# Nanobody substitutions against a STAS domain-containing protein

The target is a STAS domain-containing protein from Amycolatopsis.

Target sequence: MASGPESVSGFEIEALRRAGAVVVRVAGEVDLAAVPWLRRFLARALADRPALLVVDLSGVEFLGIRAVSELVRARRAAGEATQVRVVAPGGASLRPLTLAGVTREVSVTATLAQALADR

Starting nanobody, numbered sequentially: QVQLVESGGGLVQAGGSLRLSCAASGRTRFIRYMGWFRQAPGKEREFVAAISVSDGSTYYADSVKGRFTISRDNAKNTVYLQMNSLKPEDTAVYYCAASGWDDVTTALEDYRYWGQGTQVTVSS

Folding the sequences together gives this model.
């Protein structure tokens, strides 16, 4: 299979396990090229059926509409087995979520500490 | 952006040794594992070795255990692959790769970051 694409503008993603939670942290430009990676990380995170999935968008510089759709898809795939919370401090991370109405479907907090506090 | 740059490939006779290096730069805090894959002509890219950036735990494919050693220099954000007792079957392009997962994985699809590759050729 081909190697993953290289990008000058950069999209970064990591997943960290905490007791009972998985934190998926994202940075940079989350455009169409980033969507397959976001989908894969969210799917793998949910496969372990954690009590909590936190998607931390605090490092995001641009959040495309297809990426927003992946967050909704993950929330719906989580069902009742996994709580899904999103960290979106403002600006580039929060505005697309608000415009798409996603804040009505998932819990959104300003900081990671807030997202982890009510476990 | 994370960038990975490999070096150290070349031509070596069977039984010989080579040491590959991979330097990471950019937003390296997103790297949880660094490692190596390889691809021989006509074959799929396969896992070789990986090392945790947090605790230094190492993992190897069965085909290289006992012959290859992965290590890391934390100060330089650099991993090394020491390849001893090389065989013609080790001939491949070797790729440095890095993953943002905090668990080891041998699946290509879990590695977000890739170098350009370095050729290793082992002659008889």
């Amino acid at each position: 299979m081909a190697s993953g694409p290289e990008s000058v503008s950069g999209f970064e993603i990591e997943a960290l396990r905490r007791a009972g939670a998985v934190v998926v942290r994202v940075a940079g430009e989350v455009d169409l090229a980033a969507v397959p990676w976001l989908r894969r990380f969210l799917a793998r995170a949910l496969a372990d059926r954690p009590a909590l999935l936190v998607v931390d968008l605090s490092g995001v510089e641009f959040l495309g509409i297809r990426a927003v759709s992946e967050l909704v898809r993950a929330r719906r795939a989580a069902g009742e087995a996994t709580q899904v919370r999103v960290v979106a401090p403002g600006g580039a991370s929060l505005r697309p979520l608000t415009l798409a109405g996603v804040t009505r479907e998932v819990s959104v907090t300003a900081t990671l500490a807030q997202a982890l506090a009510d476990r | 952006q994370v960038q990975l740059v490999e070096s150290g490939g070349g031509l070596v006779q069977a039984g010989g040794s080579l040491r590959l290096s991979c330097a990471a730069s950019g937003r390296t805090r997103f790297i949880r594992y660094m490692g190596w894959f390889r691809q021989a002509p006509g074959k799929e890219r396969e896992f070789v070795a990986a090392i945790s950036v947090s605790d230094g735990s190492t993992y190897y494919a069965d085909s290289v255990k006992g012959r290859f050693t992965i290590s890391r220099d934390n100060a330089k954000n650099t991993v090394y692959l020491q390849m001893n007792s090389l065989k013609p079957e080790d001939t491949a392009v070797y790729y440095c790769a890095a993953s943002g997962w905090d668990d080891v994985t041998t699946a290509l699809e879990d590695y977000r970051y890739w170098g350009q590759g370095t050729q290793v050729t082992v002659s008889s």

All structures and binding outcomes here are computed predictions, not measurements.

## Mutant 1

Problem: What does R to I at position 112, in CDR3, do?

Solution: The mutant is predicted to bind more tightly and becomes the best design so far. Isoleucine gives up arginine's hydrogen bond to the target's F11 backbone but still rests against F11 and W37. This aromatic patch probably prefers a nonpolar partner.

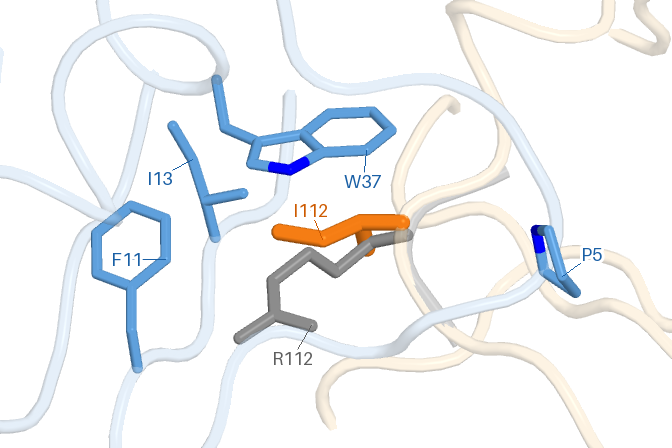
R to I at position 112, with the old side chain gray, the new one orange and target residues, including F11 and W37, blue. Each close-up shows one of several predicted models, with close polar atoms joined by dashes; some don't hold up in repeat predictions, and the text doesn't count them.

## Mutant 2

Problem: How does W to E at position 101, in CDR3, fare?

Solution: It is predicted to be severely damaging. Tryptophan lies against target A15, F41, R44 and A45, a largely nonpolar surface that glutamate is probably too small and polar to cover. The mutant cannot be reliably placed on the target.

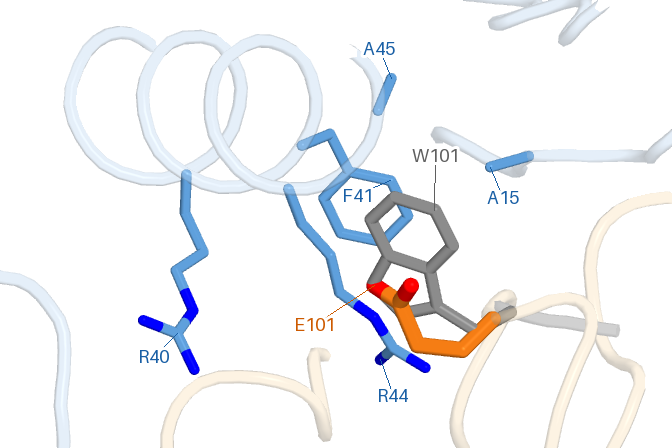
W to E at position 101, overlaid on the earlier pose near target A15, F41 and R44.

## Mutant 3

Problem: What follows from Y to L at position 111, in CDR3?

Solution: The modelled interaction gets much weaker, with no trustworthy binding arrangement. Tyrosine only grazes target W37, so contacts do not explain this. Its ring may support the loop's shape.

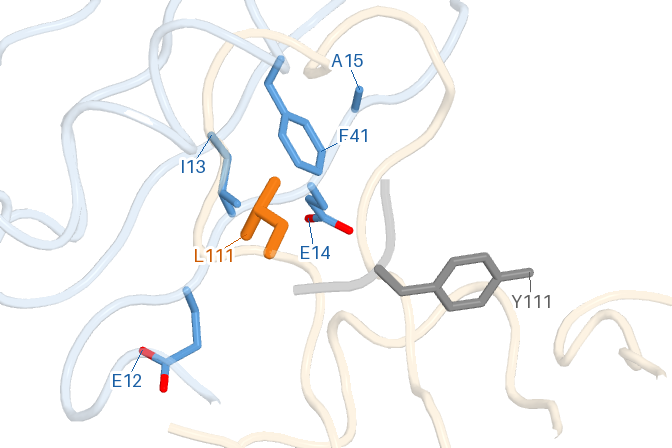
Y to L at position 111, overlaid on the earlier pose near target I13 and F41.

## Mutant 4

Problem: What does R to H at position 32, in CDR1, do?

Solution: It is computed to be strongly favorable and is kept. A hydrogen bond replaces the salt bridge to target E14, and contact with L16 remains. Binder R29 gains a salt bridge to target E12 and no longer sits near the like-charged R25. A compact, mostly neutral side chain may fit this strand better.

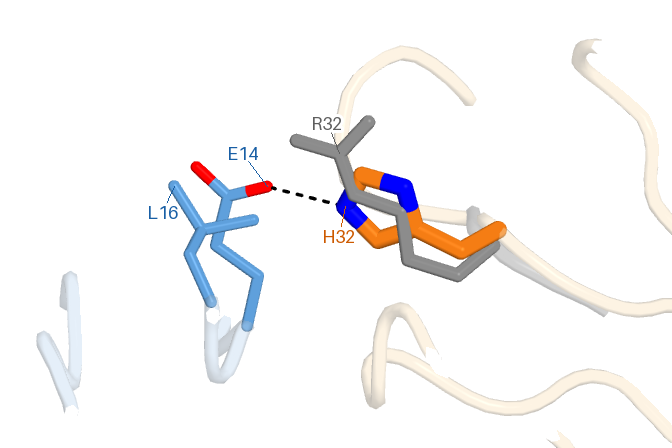
R to H at position 32, with target E14 and L16.

## Mutant 5

Problem: Does S to T at position 99, in CDR3, matter?

Solution: It is predicted to be tolerated, without benefit, and is not kept. Serine has no steady target contact, and threonine merely brushes target F41. Binder E109 gains a salt bridge to target R40, with no evident payoff.

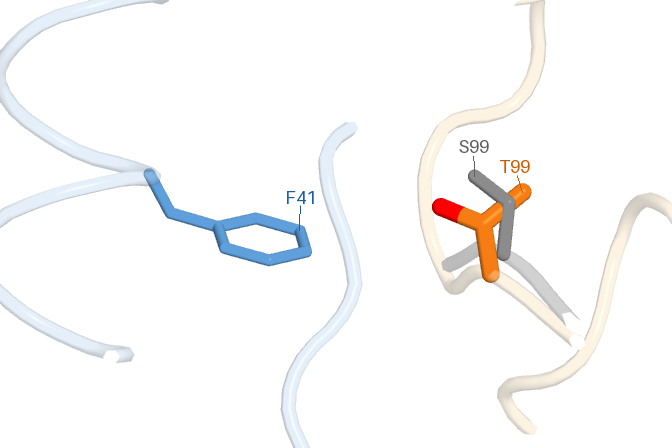
S to T at position 99, with target F41.

## Mutant 6

Problem: What about V to I at position 53, in CDR2?

Solution: Predicted binding is essentially unchanged, so the best design so far stands. Neither side chain makes lasting contact with the target.

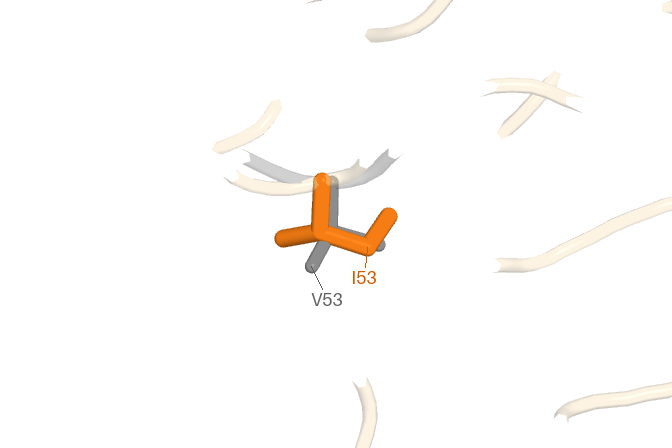
V to I at position 53, with no target residue close enough to draw.

## Mutant 7

Problem: What happens with V to I at position 53, S to T at position 99 and, in CDR3, V to L at position 104?

Solution: The modelled interaction stays about the same, and the set is not adopted. Binder I53 stays clear of the target, T99 skims target F41, and L104, like valine, hardly reaches target R44. These conservative substitutions appear too peripheral to matter much.

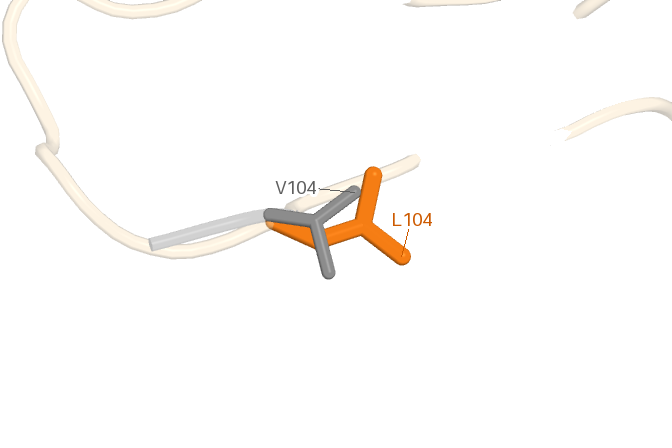
V to L at position 104, with no target residue close enough to draw.

## Mutant 8

Problem: How do R to Y at position 29 (CDR1), G to F at position 100 and D to N at position 110 (both CDR3) fare together?

Solution: The mutant is predicted to bind far more weakly, and its placement is uncertain. Binder R29 and D110 form salt bridges with target E12 and R44, respectively, which neutral replacements cannot do. Phenylalanine may also crowd the backbone hydrogen bond between binder G100 and target A15. No single substitution can be blamed.

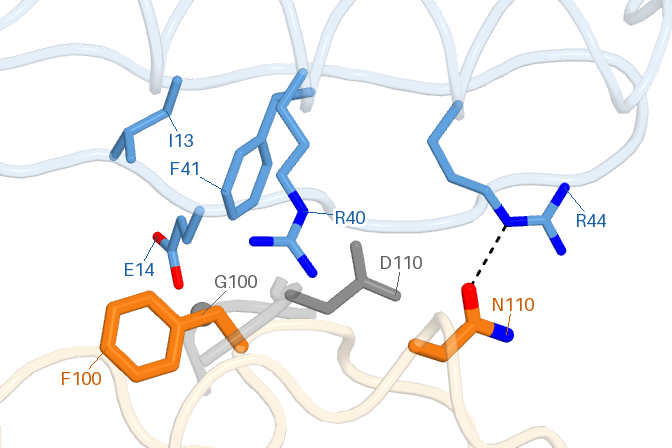
G to F at position 100 and D to N at position 110, with target I13, E14, R40, F41 and R44.

## Mutant 9

Problem: What results from H to R at position 32, V to F at position 104 and I to R at position 112?

Solution: The combination is computed to be highly unfavorable. Binder R32 touches target E14 and L16 without histidine's hydrogen bond. Binder R112 bonds to the target's F11 backbone but loses packing against that residue, while F104 still only grazes target R44. Undoing two earlier gains is the likely cause, though phenylalanine may contribute.

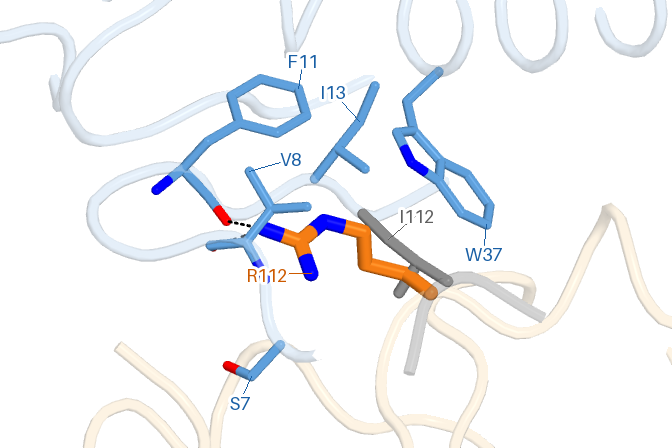
I to R at position 112, with target V8, F11, I13 and W37.

## Mutant 10

Problem: What do S to T at position 99, V to L at position 104 and L to A at position 108, all in CDR3, do?

Solution: Together they are predicted to be advantageous, and all are carried forward. Binder T99 and L104 remain marginal, and alanine drops leucine's faint contact with target P5. Elsewhere, binder W101 gains contact with target V22, and binder T105 with target R44, suggesting that the loop settles differently. Alanine is the new ingredient relative to mutant 7, but it is never tested alone.

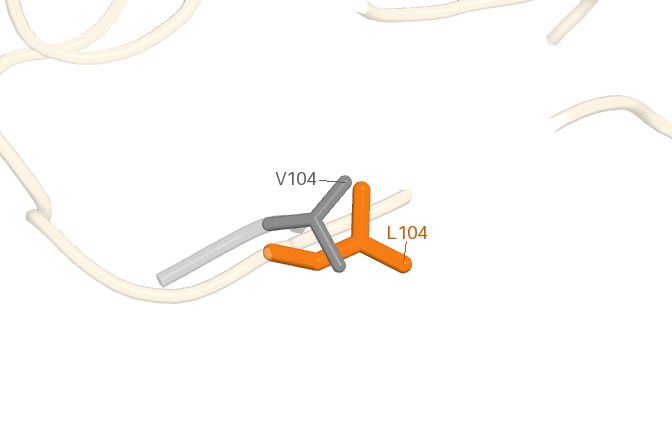
V to L at position 104, with no target residue close enough to draw.

## Mutant 11

Problem: How does D to H at position 103, in CDR3, fare?

Solution: The modelled interaction gets weaker, so aspartate stays. Its salt bridges to target R17 and R44 become hydrogen bonds, and binder W101 loses contact with target R17 and V22. These arginines apparently favor a negative partner.

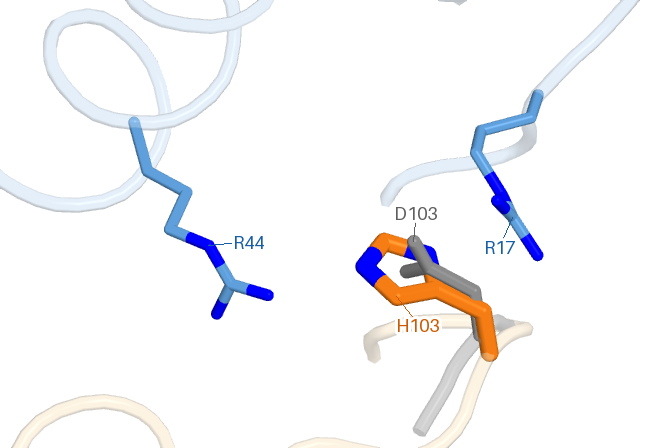
D to H at position 103, with target R17 and R44.

## Mutant 12

Problem: What does D to V at position 102, in CDR3, do?

Solution: The mutant is predicted to bind much more weakly. Valine preserves the backbone hydrogen bond with target A15 and contact with L16. It loses aspartate's hydrogen bond to the target's R17 backbone and salt bridge to R18, which nonpolar packing seems unable to replace.

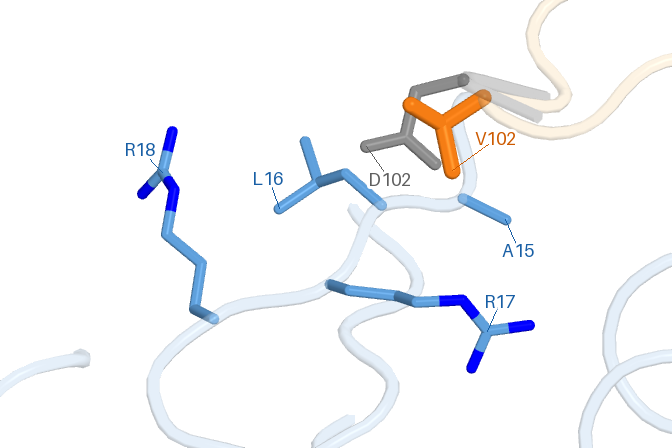
D to V at position 102, with target A15, L16, R17 and R18.

## Mutant 13

Problem: What follows from G to S at position 100?

Solution: It is computed to be unfavorable. Serine keeps the backbone bond with target A15, adds a hydrogen bond to the I13 backbone and touches E14. However, binder T105 loses contact with target R44, and binder Y113 its bond to the target's F11 backbone. Even a small side chain may displace the loop.

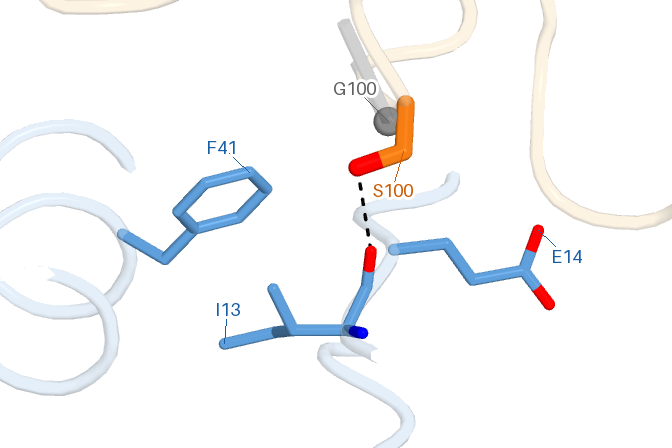
G to S at position 100, with target I13, E14 and F41.

## Mutant 14

Problem: What about D to W at position 102?

Solution: This is predicted to be very damaging. Tryptophan spreads over target A15, L16, R17, V22 and D48 but, like valine, forfeits aspartate's polar links to R17 and R18. Binder W101 again loses contact with target R17 and V22. Charge and hydrogen bonding seem to outweigh bulk here.

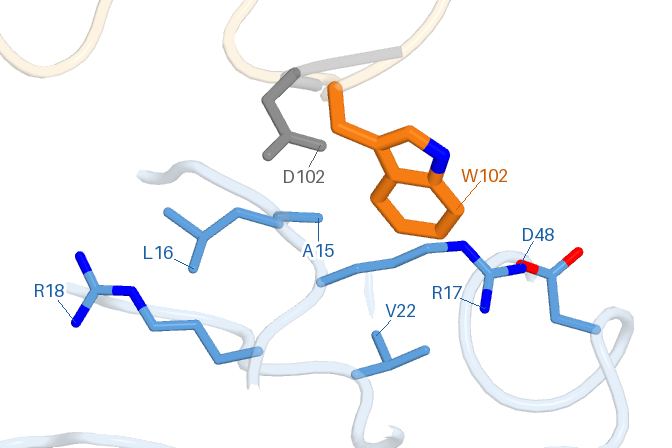
D to W at position 102, with target A15, L16, R17, R18, V22 and D48.

## Mutant 15

Problem: How does Y to W at position 111 fare?

Solution: It is predicted to be tolerated but no better, so tyrosine stays. Both rings only brush target W37. Given the leucine result, an aromatic residue here may serve a structural role.

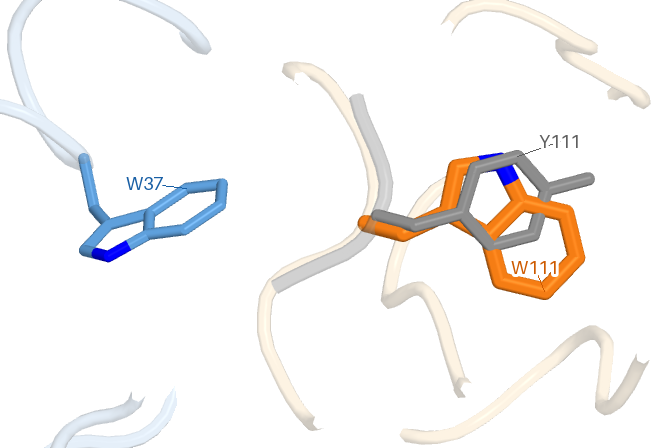
Y to W at position 111, with target W37.

## Mutant 16

Problem: What happens with R to D at position 29, F to D at position 30 (CDR1) and W to N at position 101?

Solution: The modelled interaction gets far weaker, and no dependable complex emerges. Binder R29 pairs with target E12, and binder F30 covers target E12, I13, E14, R25 and A27, so the aspartates probably meet repelling glutamates. Asparagine also removes the large ring at position 101. The individual effects cannot be separated.

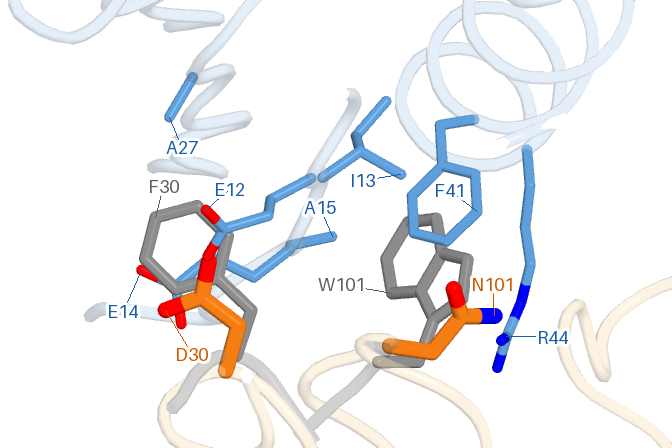
W to N at position 101 and F to D at position 30, overlaid on the earlier pose near target E12, E14, F41 and R44.

## Mutant 17

Problem: What does F to L at position 30 do?

Solution: The mutant is predicted to bind more weakly. Of the target surface that phenylalanine covers, leucine reaches only E12, and binder R29 loses its salt bridge to that residue. A broad ring seems to span these strands better.

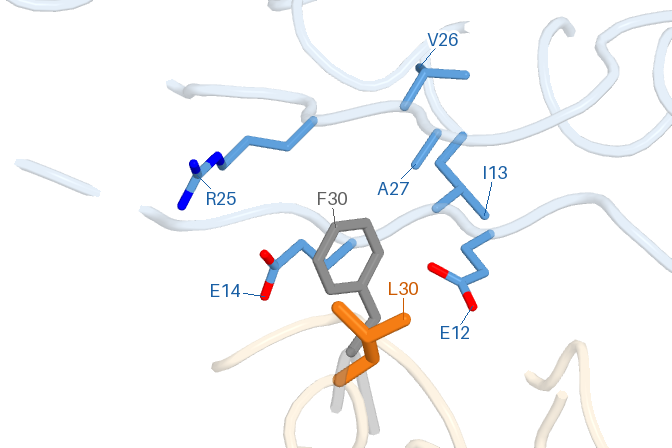
F to L at position 30, with target E12, I13, E14, R25 and A27.

## Mutant 18

Problem: How does R to I at position 29 fare?

Solution: It is computed to be unfavorable. The salt bridge to target E12 gives way to a glancing contact with E14, and binder Y113 loses its bond to the target's F11 backbone. This acidic spot appears to prefer a positive charge.

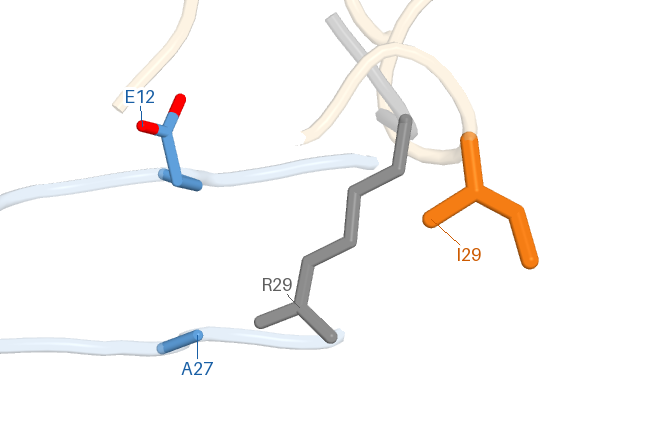
R to I at position 29, with target E12 and A27.

## The final design

Mutant 10 is the best overall, with a confidently modelled interface and much tighter predicted binding than the start. It carries H32, T99, L104, A108 and I112.

Final sequence: QVQLVESGGGLVQAGGSLRLSCAASGRTRFIHYMGWFRQAPGKEREFVAAISVSDGSTYYADSVKGRFTISRDNAKNTVYLQMNSLKPEDTAVYYCAATGWDDLTTAAEDYIYWGQGTQVTVSS

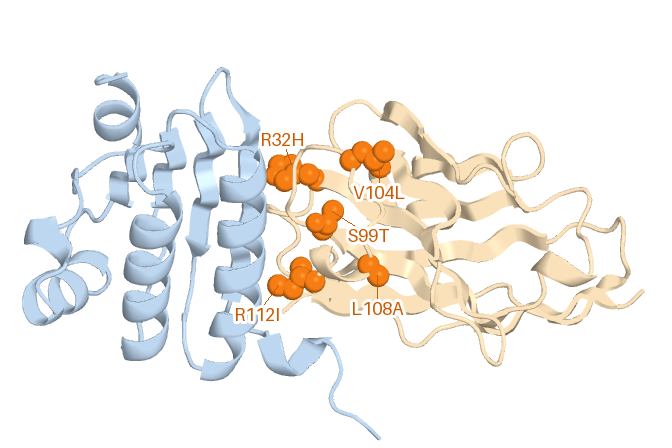
The final complex, with the target pale blue, the binder pale orange and side chains that differ from the start as orange spheres.

## What this target wants

The predictions favor a CDR3 whose backbone pairs with target A15 through binder G100 and D102, with W101 covering the surface around target F41 and A45. They favor aspartates at binder positions 102 and 103, facing target R17, R18 and R44. Binder E109 and D110 also pair with target arginines, although neither is tested alone. Binder position 112 suits isoleucine against target F11 and W37, and position 111 an aromatic ring.

In CDR1, the models prefer arginine at position 29 for target E12, phenylalanine at 30 across the strands, and histidine at 32 beside target E14. They argue against arginine at binder positions 32 and 112, a side chain at 100, shrinking the rings at 30 and 101, and removing the charges at 29, 102 or 103.